Interviewer: The target is a putative coat protein from unclassified Caudoviricetes, possibly just one domain of it: MNTGKLKDRIKLLKKTPAKDSKGVTNKYDFIVIDSFRGNYRGLPGKEILMELAQINLRGGTLLTRYYKNANEDYMIKVNDGEIYEIVTFEHNDNKTSTLWTLRRARV

The starting design is a 68-residue minibinder: QKTREERRQEDLLHSLRVIFLIYKAALKSGEMSASNLRKIKKILFKILRQRKEHSPEERAIKAFLENN

Structure prediction before any mutation:
Amino acid sequence: MNTGKLKDRIKLLKKTPAKDSKGVTNKYDFIVIDSFRGNYRGLPGKEILMELAQINLRGGTLLTRYYKNANEDYMIKVNDGEIYEIVTFEHNDNKTSTLWTLRRARV
Amino acid sequence: QKTREERRQEDLLHSLRVIFLIYKAALKSGEMSASNLRKIKKILFKILRQRKEHSPEERAIKAFLENN
């Protein structure tokens, strides 16, 4: 894998239930459990993609070094910006890289 | 060195791959409405009209439409 293209700063988040003052779980905290580098490719900003945004189909791909403990229940933050849900991930055959498919989180 | 057209085709294929995976996840979770499916199909047919026969984009779109 060409690591020279891993320019983005990635934070792996665990979604943890948070409780209000009455002990009722109403929301979630996102706890950073790891950080690494990756190459995030969002969807190009074209007329077609604006139509897709209207139906909430927003996301992209993230290419990283092999991440053994990948889990779809984690979340991804890219460059201290948007938080993404992990749709799926795939390790390559040689276990040198992981390709994550991400969609914008609904928080 | 990639040409402008090669770059445009790569961007389209990337976008299609992401759209198909997000769509499959939405179907599994029950989040896909019939209206949203129609909009996706309309966009895909628009793309298909503009593609050369036997392109990777054409094959991906046709496979999606056959299965959904």

Designer: All structures and binding effects described here are computed predictions, not laboratory measurements.

Interviewer: What does E10T+I22E+I43W do to the binder?

Designer: Predicted affinity decreases, so the start remains the best design so far. Positions 10 and 22 lie in the binder's first helix and 43 in its second. Neither design is placed reliably on the target, so contacts cannot explain the difference.

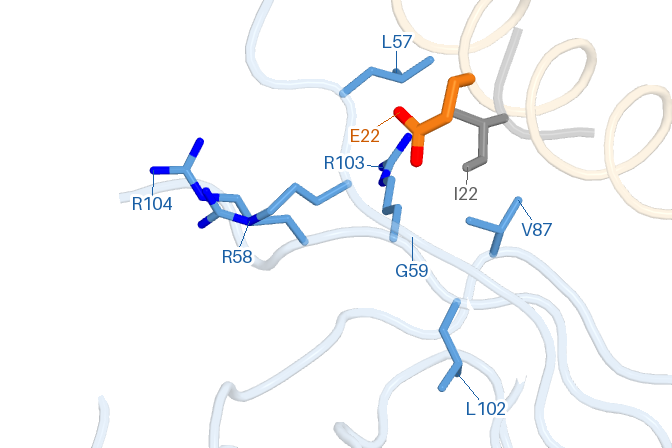
I22E near target Leu57, Val87 and Arg103, with the old side chain gray, the new one orange and target residues blue. Dashes in these pictures mark polar contacts in a single prediction; the discussion ignores those that don't recur across predictions.

Interviewer: And L21K+N36D, one replacement in each helix?

Designer: Predicted affinity increases, and this becomes the best design so far. A credible pose emerges, with binder Lys21 forming a salt bridge to target Glu90 and resting against Thr101. Binder Asp36 has no consistent partner. Charge pairing plausibly helps position the helix, though the two replacements are not tested separately.

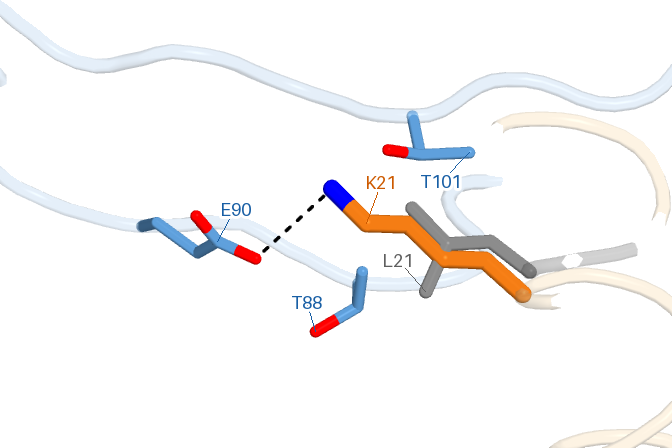
L21K beside target Thr88, Glu90 and Thr101.

Interviewer: How does S15L+E31Y compare with that?

Designer: The calculation disfavors it. In the first helix, Leu15 keeps serine's contact with target Leu43 and Ile48 but cannot supply its hydrogen bond to the Pro44 backbone. In the binder's loop, Tyr31 lies against target Arg103, where glutamate made a salt bridge. Losing these polar interactions may outweigh relieving Glu31's proximity to the like-charged target Glu85.

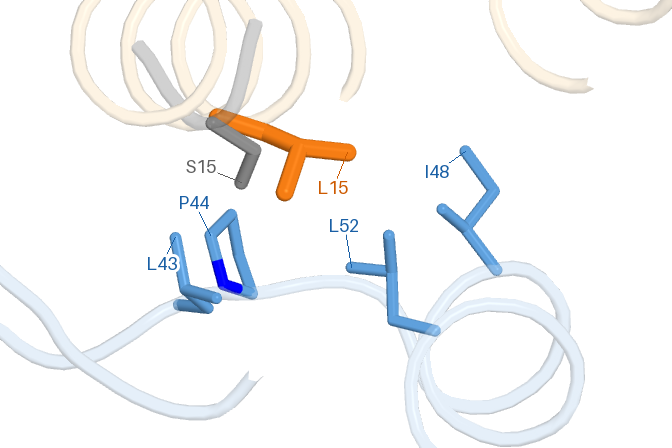
S15L among target Leu43, Pro44, Ile48 and Leu52.

Interviewer: What about R8K+S15I, both in the first helix?

Designer: Predicted affinity is lower, and the pose becomes uncertain. Binder Arg8 had no stable contact to lose, whereas isoleucine removes Ser15's hydrogen-bonding hydroxyl, a possible cause.

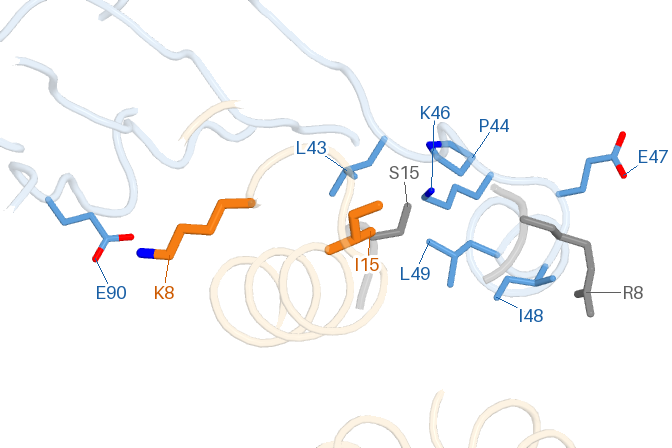
S15I and R8K with target residues including Leu43, Pro44 and Ile48.

Interviewer: Further along that helix, V18L+K21L+I22V?

Designer: Predicted affinity decreases sharply, with no dependable pose. Binder Val18 sat against target Leu43 and Gly60, and Ile22 against Leu57, Val87 and Arg103. Both nonpolar side chains change size while Lys21 loses its charge, so the blame cannot be divided.

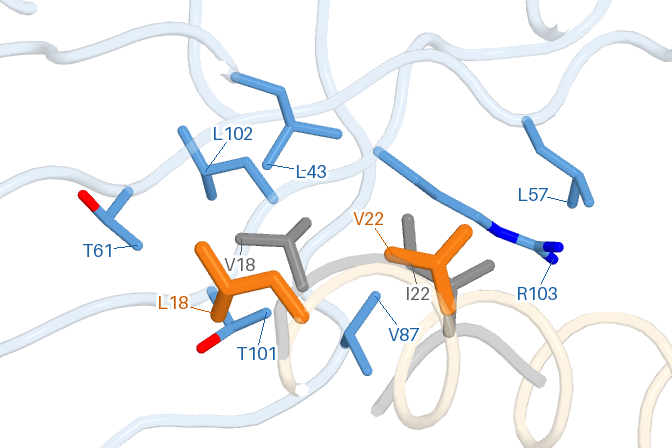
V18L and I22V near target Leu43, Leu57, Val87 and Arg103.

Interviewer: Suppose the variant is L12Y+I22V.

Designer: It is disfavored by the calculation, and its placement is unreliable. Binder Leu12 touched target Ile48. Tyrosine may be too bulky there, or the shorter Val22 may underfill its hydrophobic site.

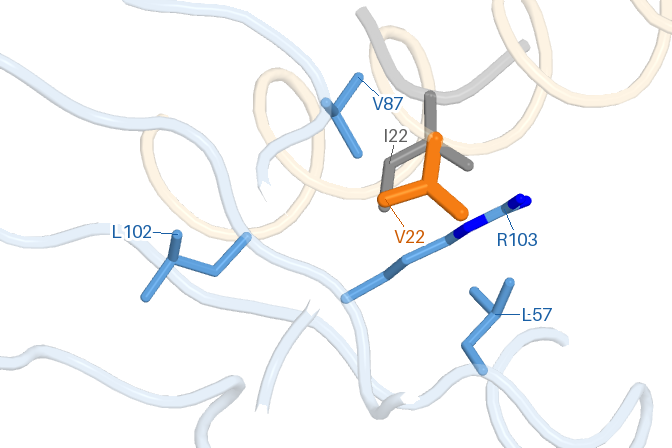
I22V facing target Leu57, Val87, Leu102 and Arg103.

Interviewer: How does V18S+K21N fare?

Designer: Predicted affinity is much lower, and the model cannot settle on a pose. Serine offers target Leu43 less nonpolar surface than valine, and neutral asparagine cannot form a salt bridge with target Glu90. Either could matter.

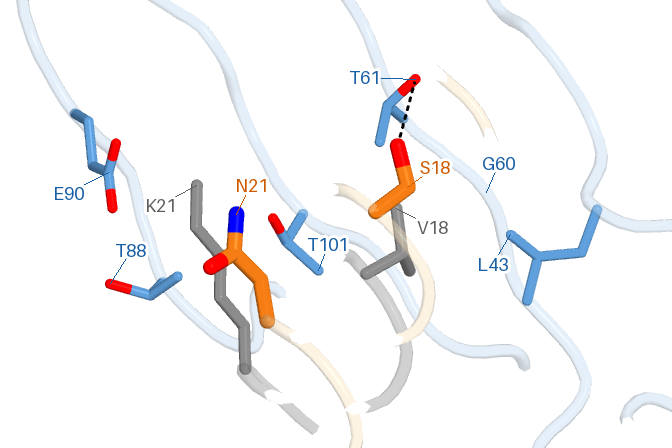
V18S and K21N near target Leu43, Gly60, Glu90 and Thr101.

Interviewer: And D11I+K21H?

Designer: The calculation strongly disfavors it, again without a trustworthy pose. Binder Asp11, in the first helix, paired with target Arg41 and touched Pro44. Isoleucine has no charge, and histidine is shorter than lysine and mostly neutral, so both of this helix's salt bridges are probably lost.

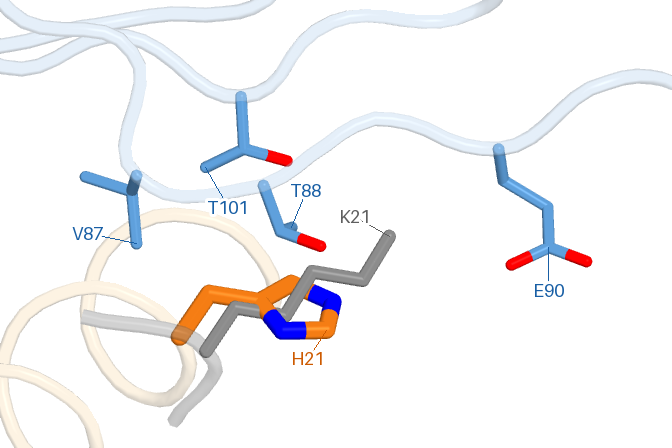
K21H beside target Val87, Thr88, Glu90 and Thr101.

Interviewer: What happens with D11N+K46E?

Designer: Predicted affinity decreases, and the binding position becomes unclear. Asparagine keeps Asp11's shape without the charge that suits target Arg41. Lys46, in the binder's second helix, formed a salt bridge with target Glu51, which a glutamate would be expected to repel.

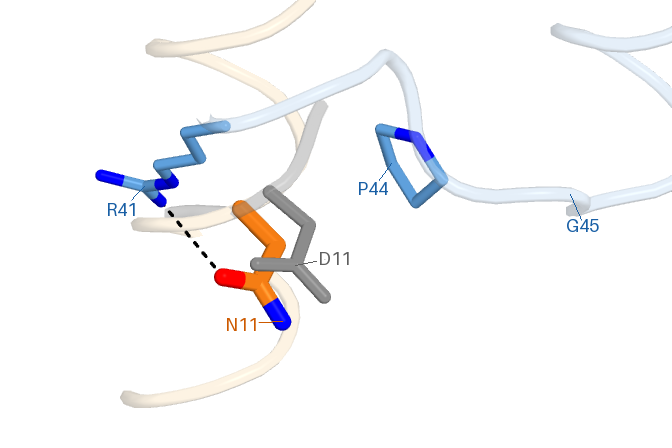
D11N near target Arg41, Pro44 and Gly45.

Interviewer: What of L12M+I43L?

Designer: Predicted affinity is essentially unchanged, and the variant is not kept. Binder Met12 touches target Ile48 as leucine did. Binder Leu43 stays against target Glu51 while trading Ile55 for Leu52. These positions seem to tolerate similar hydrophobic side chains.

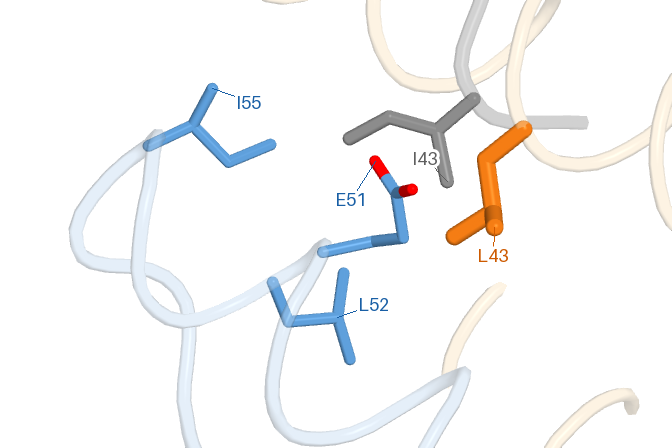
Binder I43L against target Glu51, Leu52 and Ile55.

Interviewer: And H14D+K39V, one in each helix?

Designer: Predicted affinity is lower, with no reliable pose. Binder His14 lay against target Arg41, Pro44 and Thr61 and hydrogen-bonded to the Gly42 backbone, while binder Lys39 leaned on target Ile55. Both replacements are shorter and may fail to reach those partners.

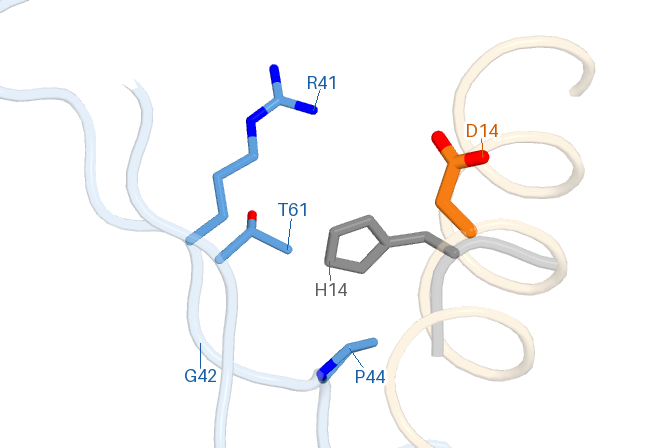
H14D near target Arg41, Gly42, Pro44 and Thr61.

Interviewer: What does I22W+K46R+H54L do?

Designer: Predicted affinity increases greatly, making this the best design so far. Binder Trp22 keeps isoleucine's contacts with target Leu57, Val87 and Arg103, extends to Leu43, Leu52, Arg58, Gly59 and Leu102, and hydrogen-bonds to the Leu102 backbone. Its broad ring and NH group appear to suit a nonpolar site with an available backbone carbonyl.

Binder Arg46 preserves the salt bridge to target Glu51, and loop position 54 makes no lasting contact before or after. Binder Ile19 gains contact with target Leu43, and Met32 with Leu57, while binder Ser15 loses its hydrogen bond. Tryptophan is the likeliest contributor, but it is not isolated.

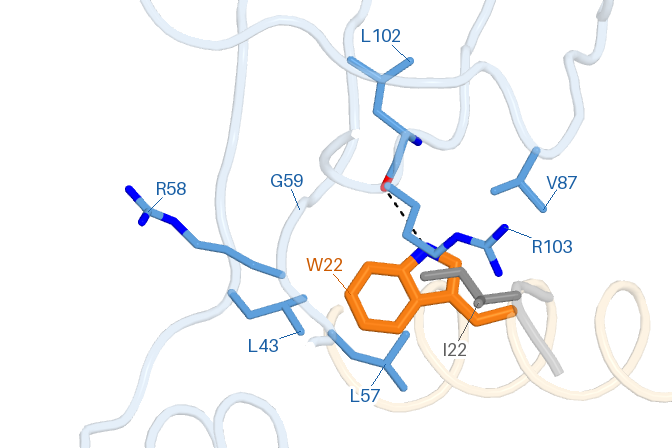
I22W among target Leu43, Leu57, Val87, Leu102 and Arg103.

Interviewer: On that background, D11Q+K21S+I40F?

Designer: Predicted affinity is far lower. Binder Gln11 touches target Pro44 and Ile48 but lacks the Arg41 salt bridge, and Ser21 only grazes the target, losing Glu90. In the second helix, Phe40 keeps target Leu57 but loses Ile55. The bridge from binder Glu31 to target Arg103 also goes. Trp22 apparently cannot compensate for all this.

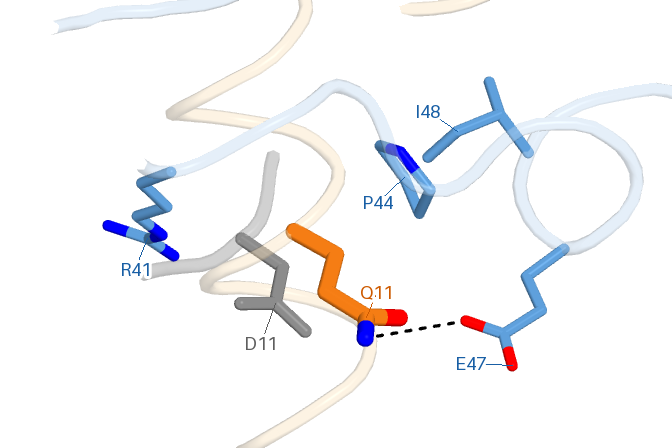
D11Q near target Arg41, Pro44, Glu47 and Ile48.

Interviewer: How about D11W+K39E+I47L?

Designer: It is heavily disfavored by the calculation. Binder Trp11 rests on target Pro44 without pairing with Arg41, and Glu39 hardly reaches target Ile55. Leu47, in the second helix, keeps isoleucine's contact with target Ile48. The lost charge pair and looser packing are plausible causes.

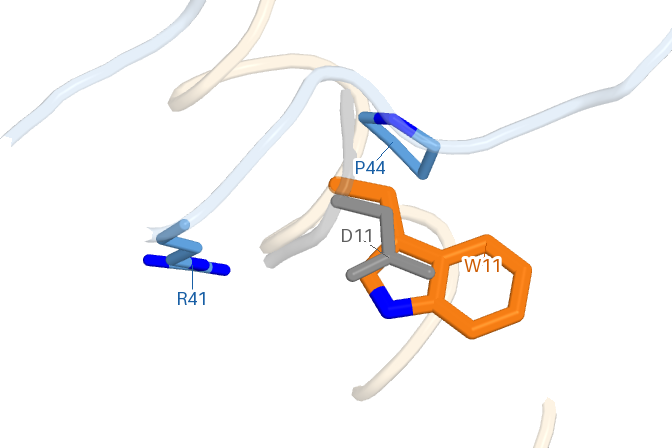
D11W beside target Arg41 and Pro44.

Interviewer: And S15T+E31Y+R46Q?

Designer: Predicted affinity decreases. Binder Thr15 gains packing against target Leu43 and Leu52. However, Tyr31 exchanges the salt bridge to target Arg103 for a hydrogen bond and packing, and Gln46 merely touches target Glu51. Binder Lys39, Ile40 and Ile47 also lose contacts. Neutral residues seem to be weaker partners for these charges.

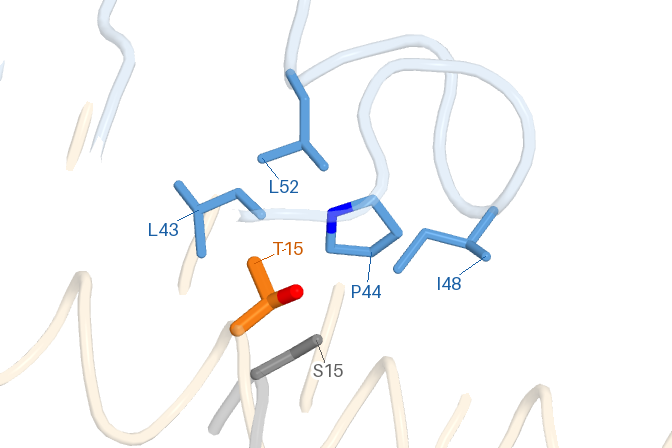
S15T among target Leu43, Pro44, Ile48 and Leu52.

Interviewer: What comes of H14Y+W22V?

Designer: Predicted affinity is lower. Binder Tyr14 touches more of the target than histidine did, hydrogen-bonding to Thr61 and the Arg41 backbone. But Val22 reaches only target Leu57 and Val87 and loses the Leu102 hydrogen bond, which probably outweighs any gain.

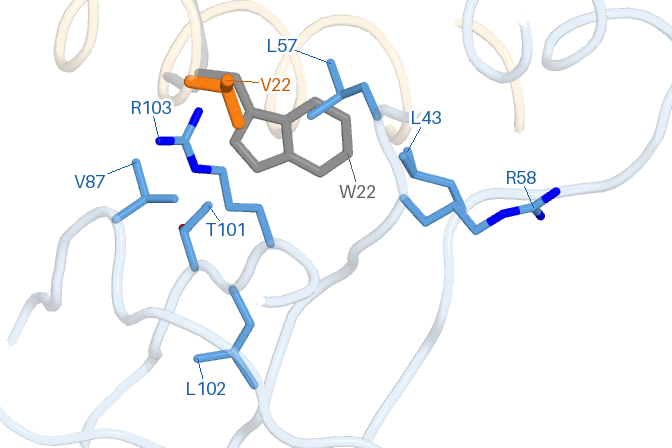
W22V facing target Leu43, Leu57, Val87 and Leu102.

Interviewer: And H14Y+W22I+E31D?

Designer: The calculation disfavors this too. Binder Tyr14 behaves much as before, Ile22 retreats to target Leu57, Val87 and Arg103, and the shorter Asp31 loses the Arg103 salt bridge. That fits a preference for tryptophan, although both variants removing it also carry Tyr14, whose own effect is unknown.

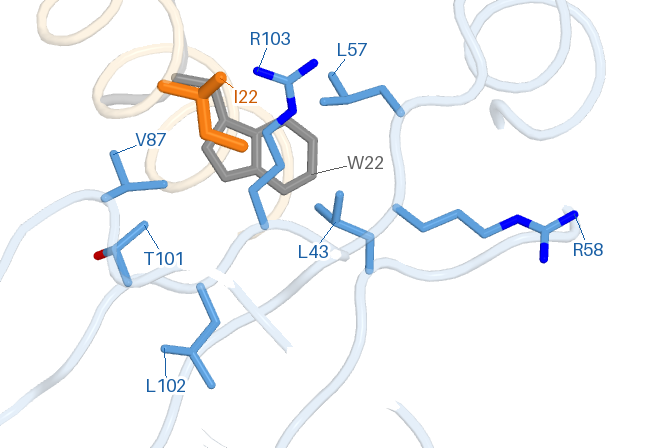
W22I facing target Leu57, Val87, Leu102 and Arg103.

Interviewer: What about E10D+D11M+H14R?

Designer: Predicted affinity decreases. Binder Glu10 only brushed target Arg41, so Asp10 loses little. Met11 keeps target Pro44 but gives up the salt bridge. Arg14 retains the backbone hydrogen bonds yet brings positive charge close to target Arg41, suggesting that repulsion replaces attraction there.

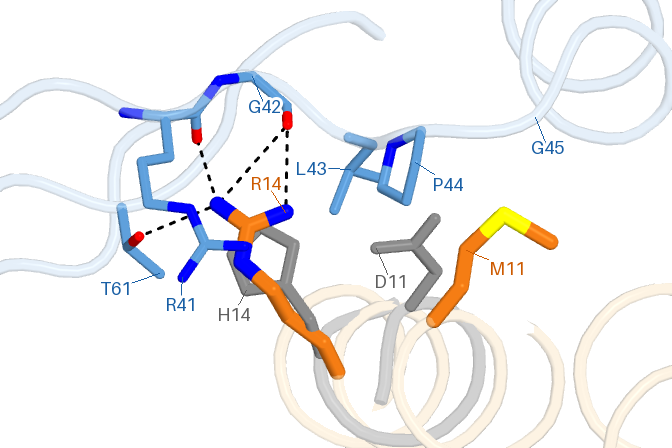
H14R and D11M near target Arg41, Gly42, Pro44 and Thr61.

Interviewer: Which design is best overall?

Designer: The one carrying L21K+N36D and I22W+K46R+H54L, with a confidently modelled interface and much higher predicted affinity than the start: QKTREERRQEDLLHSLRVIFKWYKAALKSGEMSASDLRKIKKILFRILRQRKELSPEERAIKAFLENN

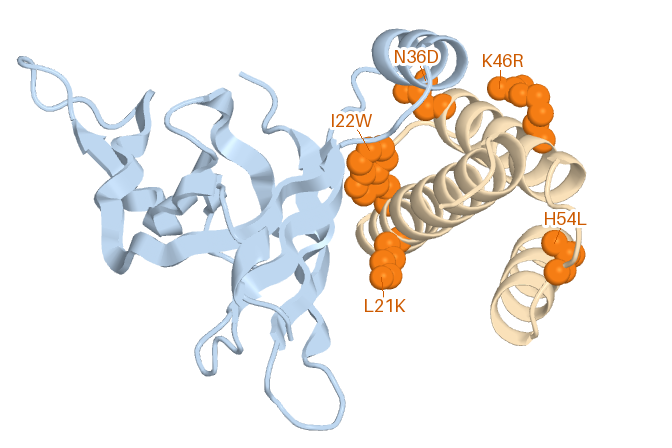
The whole complex, with the target pale blue, the binder pale orange and side chains differing from the start as orange spheres.

Interviewer: So what does this target want from a binder?

Designer: The predictions favor a hydrophobic center flanked by complementary charges, though every variant combines replacements, so individual preferences are inferences. On the binder's first helix, Trp22 fills the site around target Leu57, Val87 and Leu102, while Val18 and Ile19 cover target Leu43. His14 hydrogen-bonds to the backbone of target Arg41 and Gly42. The binder's second helix lays Ile40, Ile43 and Ile47 along the target helix bearing Ile48, Leu52 and Ile55, with Lys39 also against Ile55.

The favored charge pairs are binder Asp11 with target Arg41, Lys21 with Glu90, Glu31 with Arg103, and Arg46 or Lys46 with Glu51. The predictions argue against neutralizing or reversing these charges, shrinking binder position 22, or placing a positive side chain beside target Arg41.